Nanobody design against ADP-ribosylation/crystallin J1

The target is a bacterial protein annotated as ADP-ribosylation/crystallin J1, possibly a single domain of it: MTAIRPKTTVLYRPIGRKELDLIAESGFLAFPPRLPGQPIFYPVLNESYATQIARDWNTNDAASGFVGFVTRFRVRSAFLARYEVKTVGGSAHQEYWIPAEDLDEFNQNLDGPIEVIAEFLPRGRSA

The starting binder is a nanobody, numbered sequentially along its chain: EVQLVESGGGVVQPGGSLRLSCVASRITYDLTTMAWYRQTPGNQRDWLATILGRSYKAYADSVKGRFTVSRDNAKNTVYLQMNSLRPEDTALYYCRDVRDDYWGQGTLVTVSS

Here is the predicted structure of the unmutated complex.
């Protein structure tokens, strides 16, 4: 008798170049620890919200390397039940606020690899 | 369902070069994430390089500057160009489709005098 697969929730996260490099180094299995001064990890529930940030914010952000990526991943729903969904602005702007100290446990509750589903490059620059 | 086949491994002297190929039976390369790994006996697979999207390439520090990942979408093939090979590069080399977690059977690279 094999174990029943736990229920999962699909989440998204817009990221820049440096975070993607670290994700790749982890085998696409983990988000990197938060930097000093970054107390909250923000996975979002809406693909369109993550896309807006990656396309419009990350591509203009030097710390992101002026590129944006949208990641998609599954997290065990039992883990997420500890946290409330935050609506920030409109109903299409929903996210979790995961404390930095919980991020190691968050990573342990990922089910499958972190997938990159979109890539955005700076406007006004050829290929 | 995807099958991945690595090739191009062999025996080479230190300082030499090899080009590995990874042929996929069916992949869309637009946002497909492909990665190269290597494994020595008794150890976990070590990440080496990732290629994704139009422009993203990343490398482990141990191979940066010596290895180059590339792809030819018309041939459903990802390459790993390995230059300046060292004895510690001796390993079984794998390609991986990261999204669907498919792996090839590996190709052996031996760097020895």
């Amino acid at each position: 008798m094999t174990a029943i697969r736990p229920k999962t929730t699909v989440l998204y996260r817009p990221i820049g170049r440096k975070e993607l490099d670290l994700i790749a180094e982890s085998g696409f299995l983990a988000f990197p620890p938060r930097l000093p001064g970054q107390p909250i990890f923000y996975p979002v529930l809406n693909e369109s919200y993550a896309t807006q940030i990656a396309r419009d914010w990350n591509t203009n952000d030097a710390a992101s390397g002026f590129v944006g990526f949208v990641t998609r991943f599954r997290v065990r729903s039992a883990f997420l039940a500890r946290y409330e969904v935050k609506t920030v602005g409109g109903s299409a702007h929903q996210e979790y606020w995961i404390p930095a100290e919980d991020l190691d446990e968050f990573n342990q509750n990922l089910d499958g690899p972190i997938e990159v589903i979109a890539e955005f490059l700076p406007r006004g620059r050829s290929a | 369902e995807v099958q991945l086949v690595e090739s191009g491994g062999g025996v080479v002297q230190p300082g030499g070069s090899l080009r590995l190929s990874c042929v996929a039976s069916r992949i869309t390369y637009d946002l497909t994430t492909m990665a190269w790994y290597r494994q020595t006996p008794g150890n976990q697979r070590d990440w080496l390089a990732t290629i994704l999207g139009r422009s993203y390439k990343a490398y482990a520090d141990s191979v940066k500057g010596r290895f180059t990942v590339s792809r030819d979408n018309a041939k459903n093939t990802v390459y790993l160009q390995m230059n300046s090979l060292r004895p510690e590069d001796t390993a079984l080399y794998y390609c991986r489709d990261v999204r669907d977690d498919y792996w090839g059977q590996g190709t052996l690279v031996t760097v020895s005098s």

All structures and binding effects described here are predicted by computation, and none has been measured.

Within the binder, the CDR2 mutation R54→Y sharply decreases predicted affinity relative to the starting design, which is the reference until a variant improves on it. R54 hydrogen-bonds through its backbone to the target's E119. Y54 only grazes that residue, and the binder's L31 loses contact with the target's A118. A rigid ring may shift the loop, and it also removes a positive charge beside a glutamate.

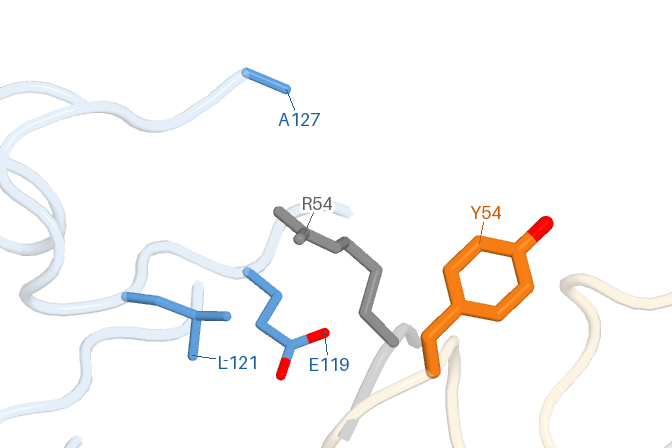
R54→Y near the target's E119, L121 and A127, with the old side chain gray, the new one orange and target residues blue. In every panel, a dashed line is a polar contact in that particular model; the text goes by what most predictions agree on, which may be fewer bonds.

Once R54→K is made, the predicted interaction is about as strong as in the reference. K54 keeps the backbone hydrogen bond to the target's E119, which suggests that either long, flexible, positive side chain suits this spot. With nothing gained, R54 stays.

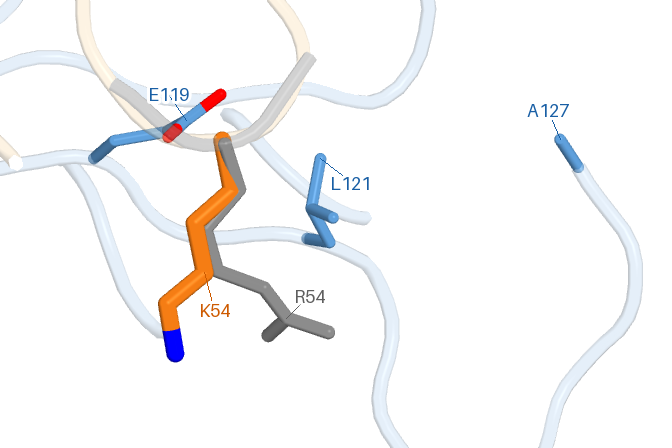
R54→K near the target's E119, L121 and A127.

Checked in silico, S55→G with Y56→G in CDR2 looks like a major downgrade. In the reference, S55 hydrogen-bonds to the target's E119. Y56 lies against the target's helical R17 and L20 and strand residue F69, and hydrogen-bonds to both the side chain and backbone of D21. The variant cannot be placed reliably on the target. Glycines remove both side chains and probably loosen the loop, though the two mutations cannot be judged separately.

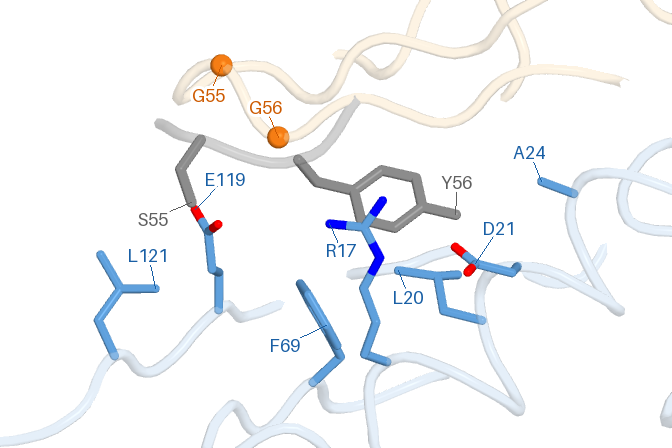
S55→G and Y56→G laid onto the reference pose, near the target's R17, L20, D21, F69 and E119.

Together, T33→Y in CDR1 and V98→E in CDR3 greatly decrease predicted affinity. Both original residues rest against F28, in a target loop, and the variant has no dependable binding position. Tyrosine may crowd the ring, or glutamate may put a charge where a nonpolar surface fits better.

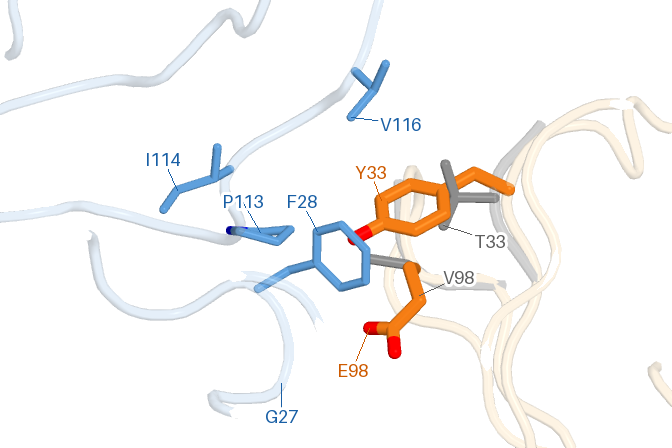
T33→Y and V98→E laid onto the reference pose, near the target's G27, F28 and V116.

With L52→I in CDR2, the modelled interaction is badly undermined. L52 sits against the target's F69 and V116, whereas I52 keeps V116 and exchanges F69 for L20 and F28. These are still hydrophobic partners, so the contacts alone do not explain so large a drop. Branching next to the backbone may suit the loop poorly.

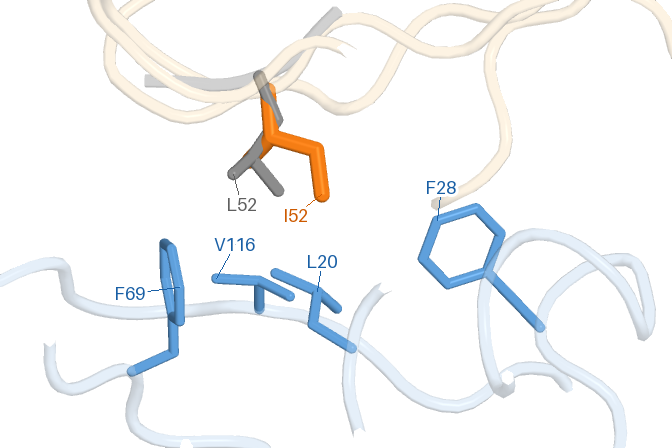
L52→I among the target's L20, F28, F69 and V116.

In silico, K57→Y with A58→Y, at the end of CDR2, looks like a severe downgrade. K57 makes a backbone hydrogen bond to the target's R17, while A58 only brushes R17 and D21. With both tyrosines, the model settles on no trustworthy arrangement. There may be too little room beside the target's helix for this much bulk.

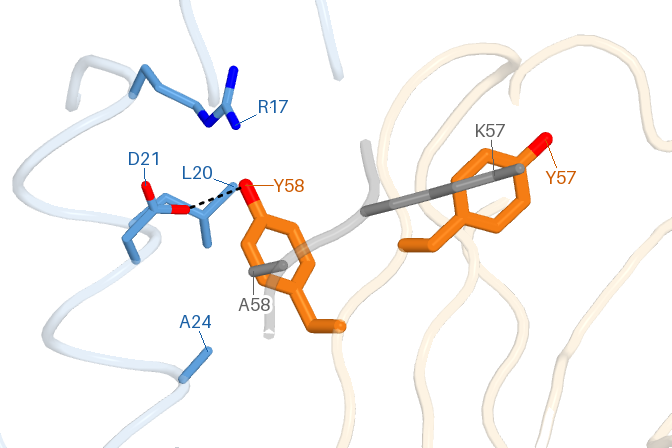
K57→Y and A58→Y near the target's R17, L20, D21 and A24.

The Y56→Q mutation sharply lowers the binder's predicted affinity. The placement becomes uncertain, so nothing can be counted on to replace the tyrosine's contacts with the target's R17, L20, D21 and F69. Glutamine can form hydrogen bonds but lacks a broad, flat face. Because this mutation stands alone, it points to Y56 as an anchor.

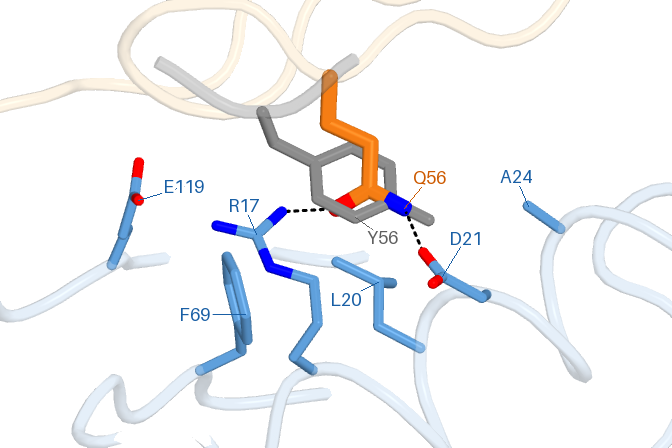
Y56→Q near the target's R17, L20, D21 and F69.

Once K57→T is made, the computed interaction is essentially preserved. T57 makes the same backbone hydrogen bond to the target's R17, so the lysine's length and charge appear to matter little. The reference keeps K57.

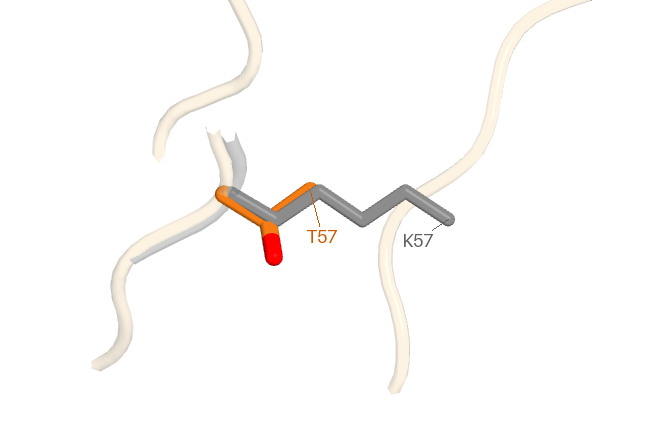
K57→T, with no target residue close enough to be drawn.

Checked computationally, L52→A looks like a large step down. Alanine gives up the leucine's contacts with the target's F69 and V116 and only skims E119, while the binder's L31 loses the target's I117 and A118. The short side chain probably leaves a hydrophobic space unfilled. Taken with the isoleucine result, this suggests that both size and shape matter at position 52.

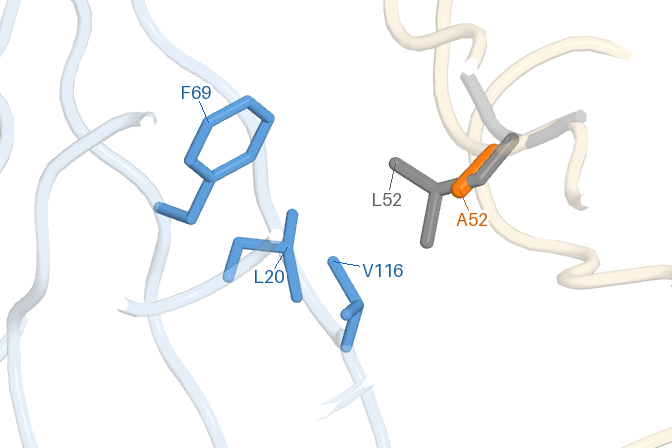
L52→A near the target's L20, F69 and V116.

Within CDR2, G53→F and R54→L together greatly decrease predicted affinity. G53 has only a glancing contact with the target's E119, and R54 bonds to it through the backbone. The variant yields no reliable complex. Hydrophobic side chains are plausibly poor neighbors for this glutamate, but either mutation could be responsible.

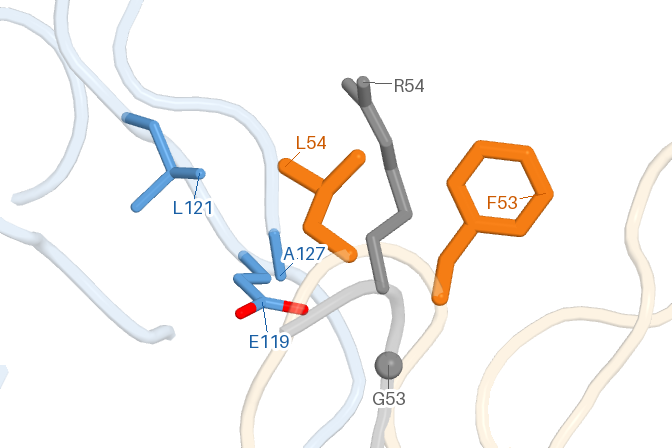
G53→F and R54→L near the target's E119, L121 and A127.

Once L31→R in CDR1 and G53→K in CDR2 are made, the predicted interaction is strengthened. R31 makes no lasting target contact, giving up the leucine's hold on I117 and A118. K53 adds a backbone hydrogen bond to the target's E119, where glycine hardly reached. The binder's L52 and R54 now lie against E119 too, and R54 gains a hydrogen bond to its backbone, although S55 loses its earlier bond to that residue. Closer engagement of E119, perhaps helped by added positive charge, is a plausible cause, but neither mutation is isolated. Both are carried forward in the new reference.

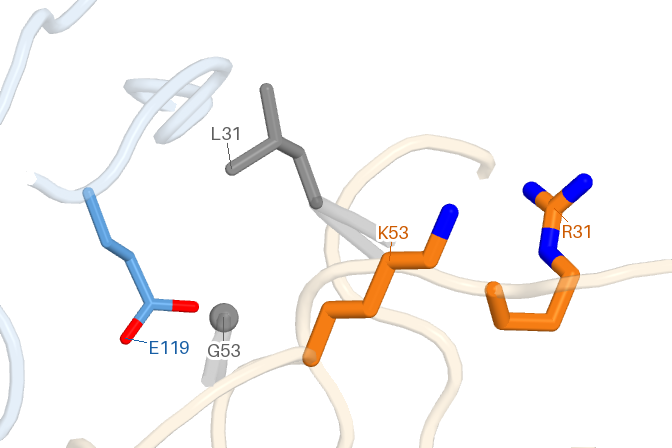
L31→R and G53→K near the target's E119, with the old binder laid onto the new pose.

In silico, T32→I in CDR1 with V98→E in CDR3 looks like a downgrade. T32 lightly touches the target's V116, and I32 has no persistent partner. E98 still rests on the target's F28, and the binder's T50 gains contact with A24, but the binder's R96 loses its hydrogen bond to the backbone of the target's G27. The new glutamate might draw R96 away, though I32 could also contribute.

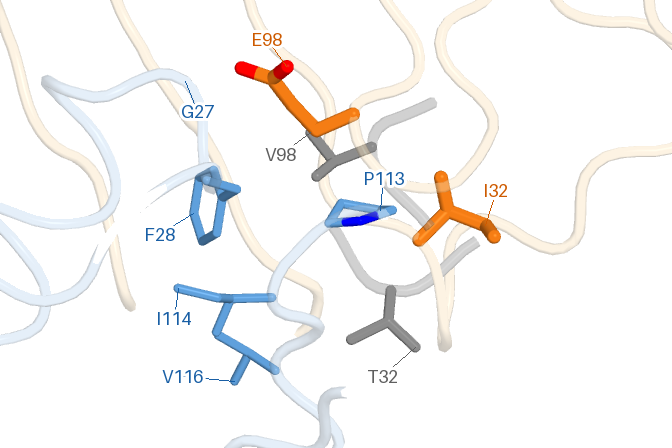
T32→I and V98→E near the target's G27, F28 and V116.

The pair L52→M and Y56→R steeply decreases the binder's predicted affinity. In this reference, L52 contacts the target's F69, V116 and E119, and Y56 has a backbone hydrogen bond to E119 on top of its original contacts. The variant's position on the target is unresolved. Arginine might seem a match for the target's D21, but it would also lie near R17 and lacks the tyrosine ring. The methionine's share of the loss is unknown.

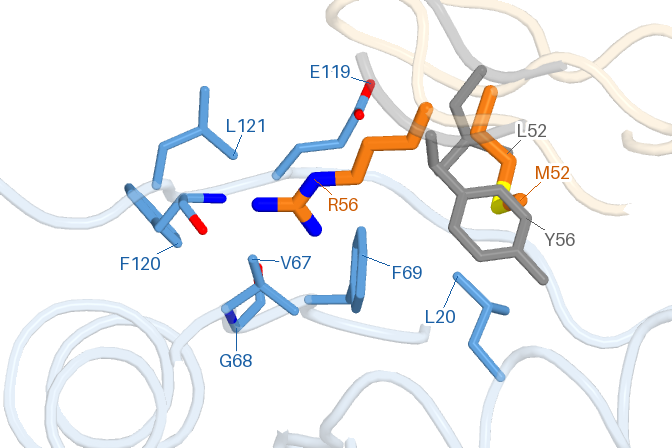
L52→M and Y56→R laid onto the reference pose, near the target's L20, F69, E119 and L121.

With L52→F and the reversion K53→G, the modelled interaction is heavily undermined. F52 keeps the leucine's partners and adds the target's A118. The binder's R31 gains a hydrogen bond to the backbone of the target's I117, and S55 regains its bond to E119. However, G53 loses the lysine's backbone bond to E119, and R54 loses the E119 contacts it had gained. The new contacts evidently do not compensate, whether the cost comes from the larger ring, the missing lysine or both.

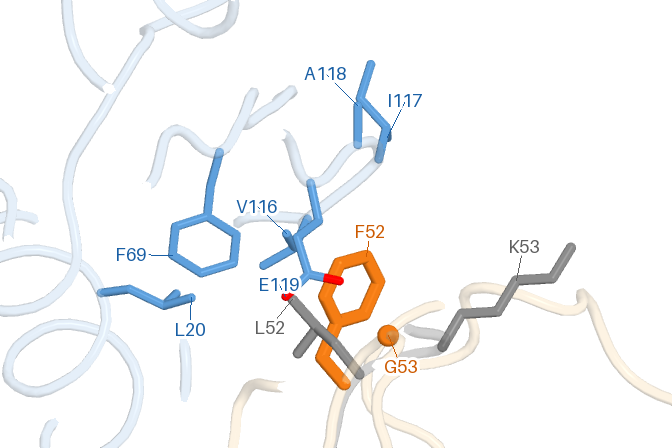
L52→F and K53→G near the target's F69, V116, A118 and E119.

Checked in silico, L52→P with V98→I looks like a substantial downgrade. The reference has L52 against the target's F69, V116 and E119 and V98 against F28, but the variant finds no convincing fit. Proline restricts the backbone and could distort CDR2, which makes it the likelier cause, although the milder V98→I is not tested alone.

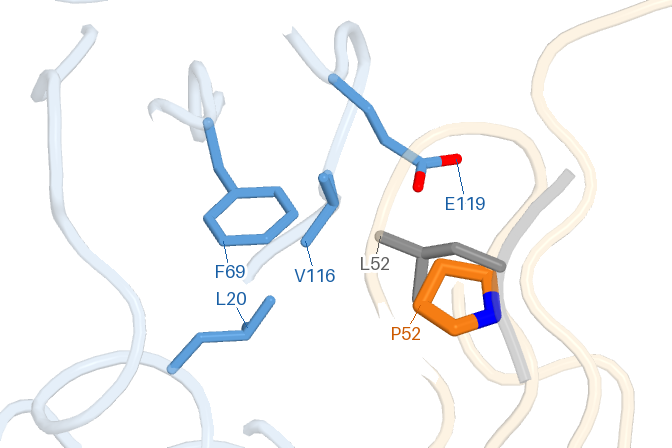
L52→P laid onto the reference pose, near the target's L20, F69, V116 and E119.

Within CDR1, T33→M increases the binder's predicted affinity. Threonine contacts only the target's F28, while methionine keeps that contact and reaches E115 on the strand. A long, flexible, nonpolar side chain seems able to cover more of this surface. The binder's L52 loses contact with the target's F69, so that particular contact appears dispensable. M33 joins R31 and K53 in the reference.

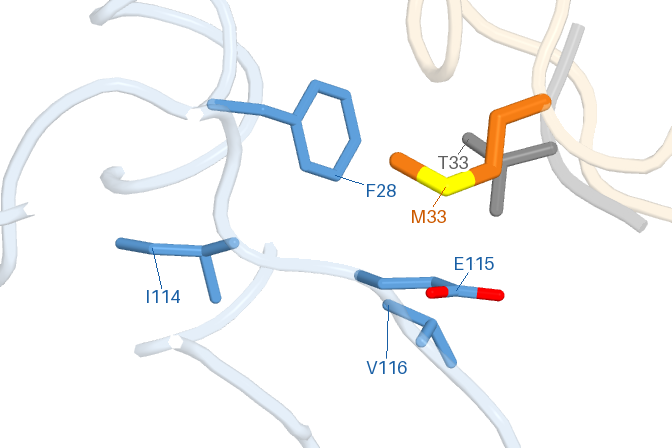
T33→M near the target's F28, I114, E115 and V116.

Once R96→I is made in CDR3, the predicted interaction is weakened. The arginine's hydrogen bond to the backbone of the target's G27 disappears, and I96 has no consistent target contact. The binder's framework residue W47 moves from the target's A24 and E25 to G27, and S55 loses a backbone bond it makes to E119 in the reference. The binder's T32 and M33 pick up the target's I117 and V116, respectively, without making up the difference. R96 may help set the angle at which the whole binder sits.

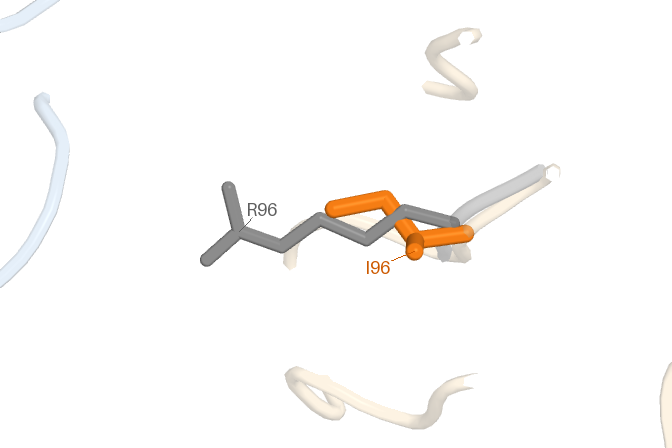
R96→I with the old binder laid onto the new pose and no target residue close enough to be drawn.

Computationally, Y56→I looks like a drastic downgrade. No credible binding position remains to replace the tyrosine's contacts with the target's R17, L20, D21, F69 and E119. Isoleucine is hydrophobic but has neither a ring nor a hydroxyl. Since polar glutamine also fares badly, the site probably needs tyrosine's combination of a flat surface and a hydrogen-bonding tip.

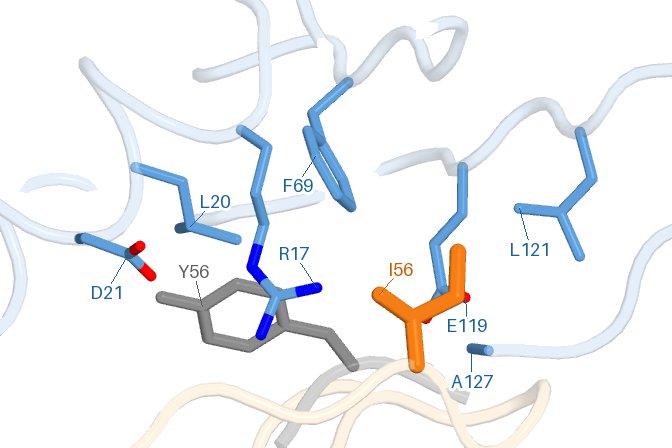
Y56→I near the target's R17, L20, D21, F69 and E119.

Together, S55→I and Y56→T greatly reduce predicted affinity. Both original residues make backbone hydrogen bonds to the target's E119, and the variant cannot be positioned with any certainty. Threonine keeps a hydroxyl but is probably too short to reach the target's D21 or cover L20 and F69. Losing Y56 could account for the result, so it says little about I55.

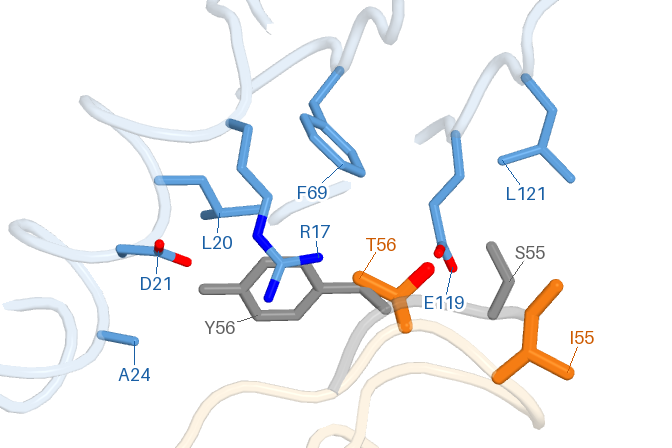
S55→I and Y56→T laid onto the reference pose, near the target's R17, L20, D21, F69 and E119.

The best design overall carries L31→R, T33→M and G53→K. It is predicted to bind better than the starting nanobody, and its interface is modelled with confidence.

Its sequence is: EVQLVESGGGVVQPGGSLRLSCVASRITYDRTMMAWYRQTPGNQRDWLATILKRSYKAYADSVKGRFTVSRDNAKNTVYLQMNSLRPEDTALYYCRDVRDDYWGQGTLVTVSS

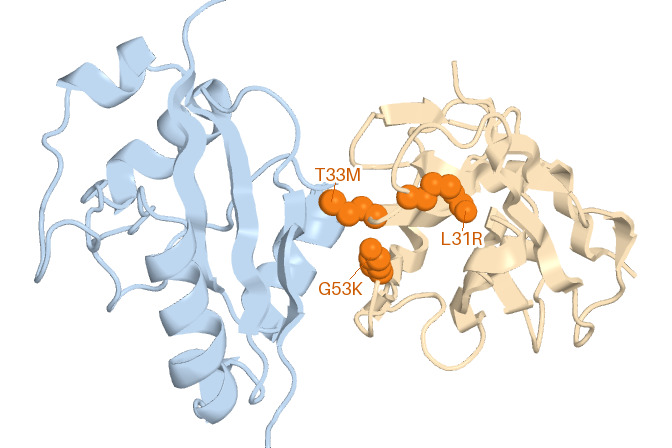
The final complex, with the target pale blue, the binder pale orange and the side chains that differ from the start shown as orange spheres.

The predictions favor a binder anchored by CDR2. Tyrosine at binder position 56 lies against the target's R17, L20 and F69 and hydrogen-bonds to D21, while leucine at 52 sits against V116 and E119. Every variant that replaces either residue is predicted to bind far more weakly, including those that change nothing else. The target's E119 is engaged largely through the CDR2 backbone, and the favored neighbors are flexible and positive: arginine or lysine at 54, and lysine at 53, whose benefit is seen only together with R31. Position 57 reaches the target's R17 through its backbone and accepts lysine or threonine.

Around the target's F28, the predictions favor methionine at binder position 33, which also reaches E115, along with the existing T50 and V98. Arginine at 96 is worth keeping for its bond to the backbone of the target's G27. The binder's W47, against A24 and E25, and R99, against E115, complete the interface but are untested. The changes to avoid are replacing L52, Y56 or R96 and putting tyrosine at 54. Bulky hydrophobic residues at 53 and 54, tyrosines at 33, 57 and 58, and glutamate at 98 also look unfavorable, though that evidence comes only from paired mutations.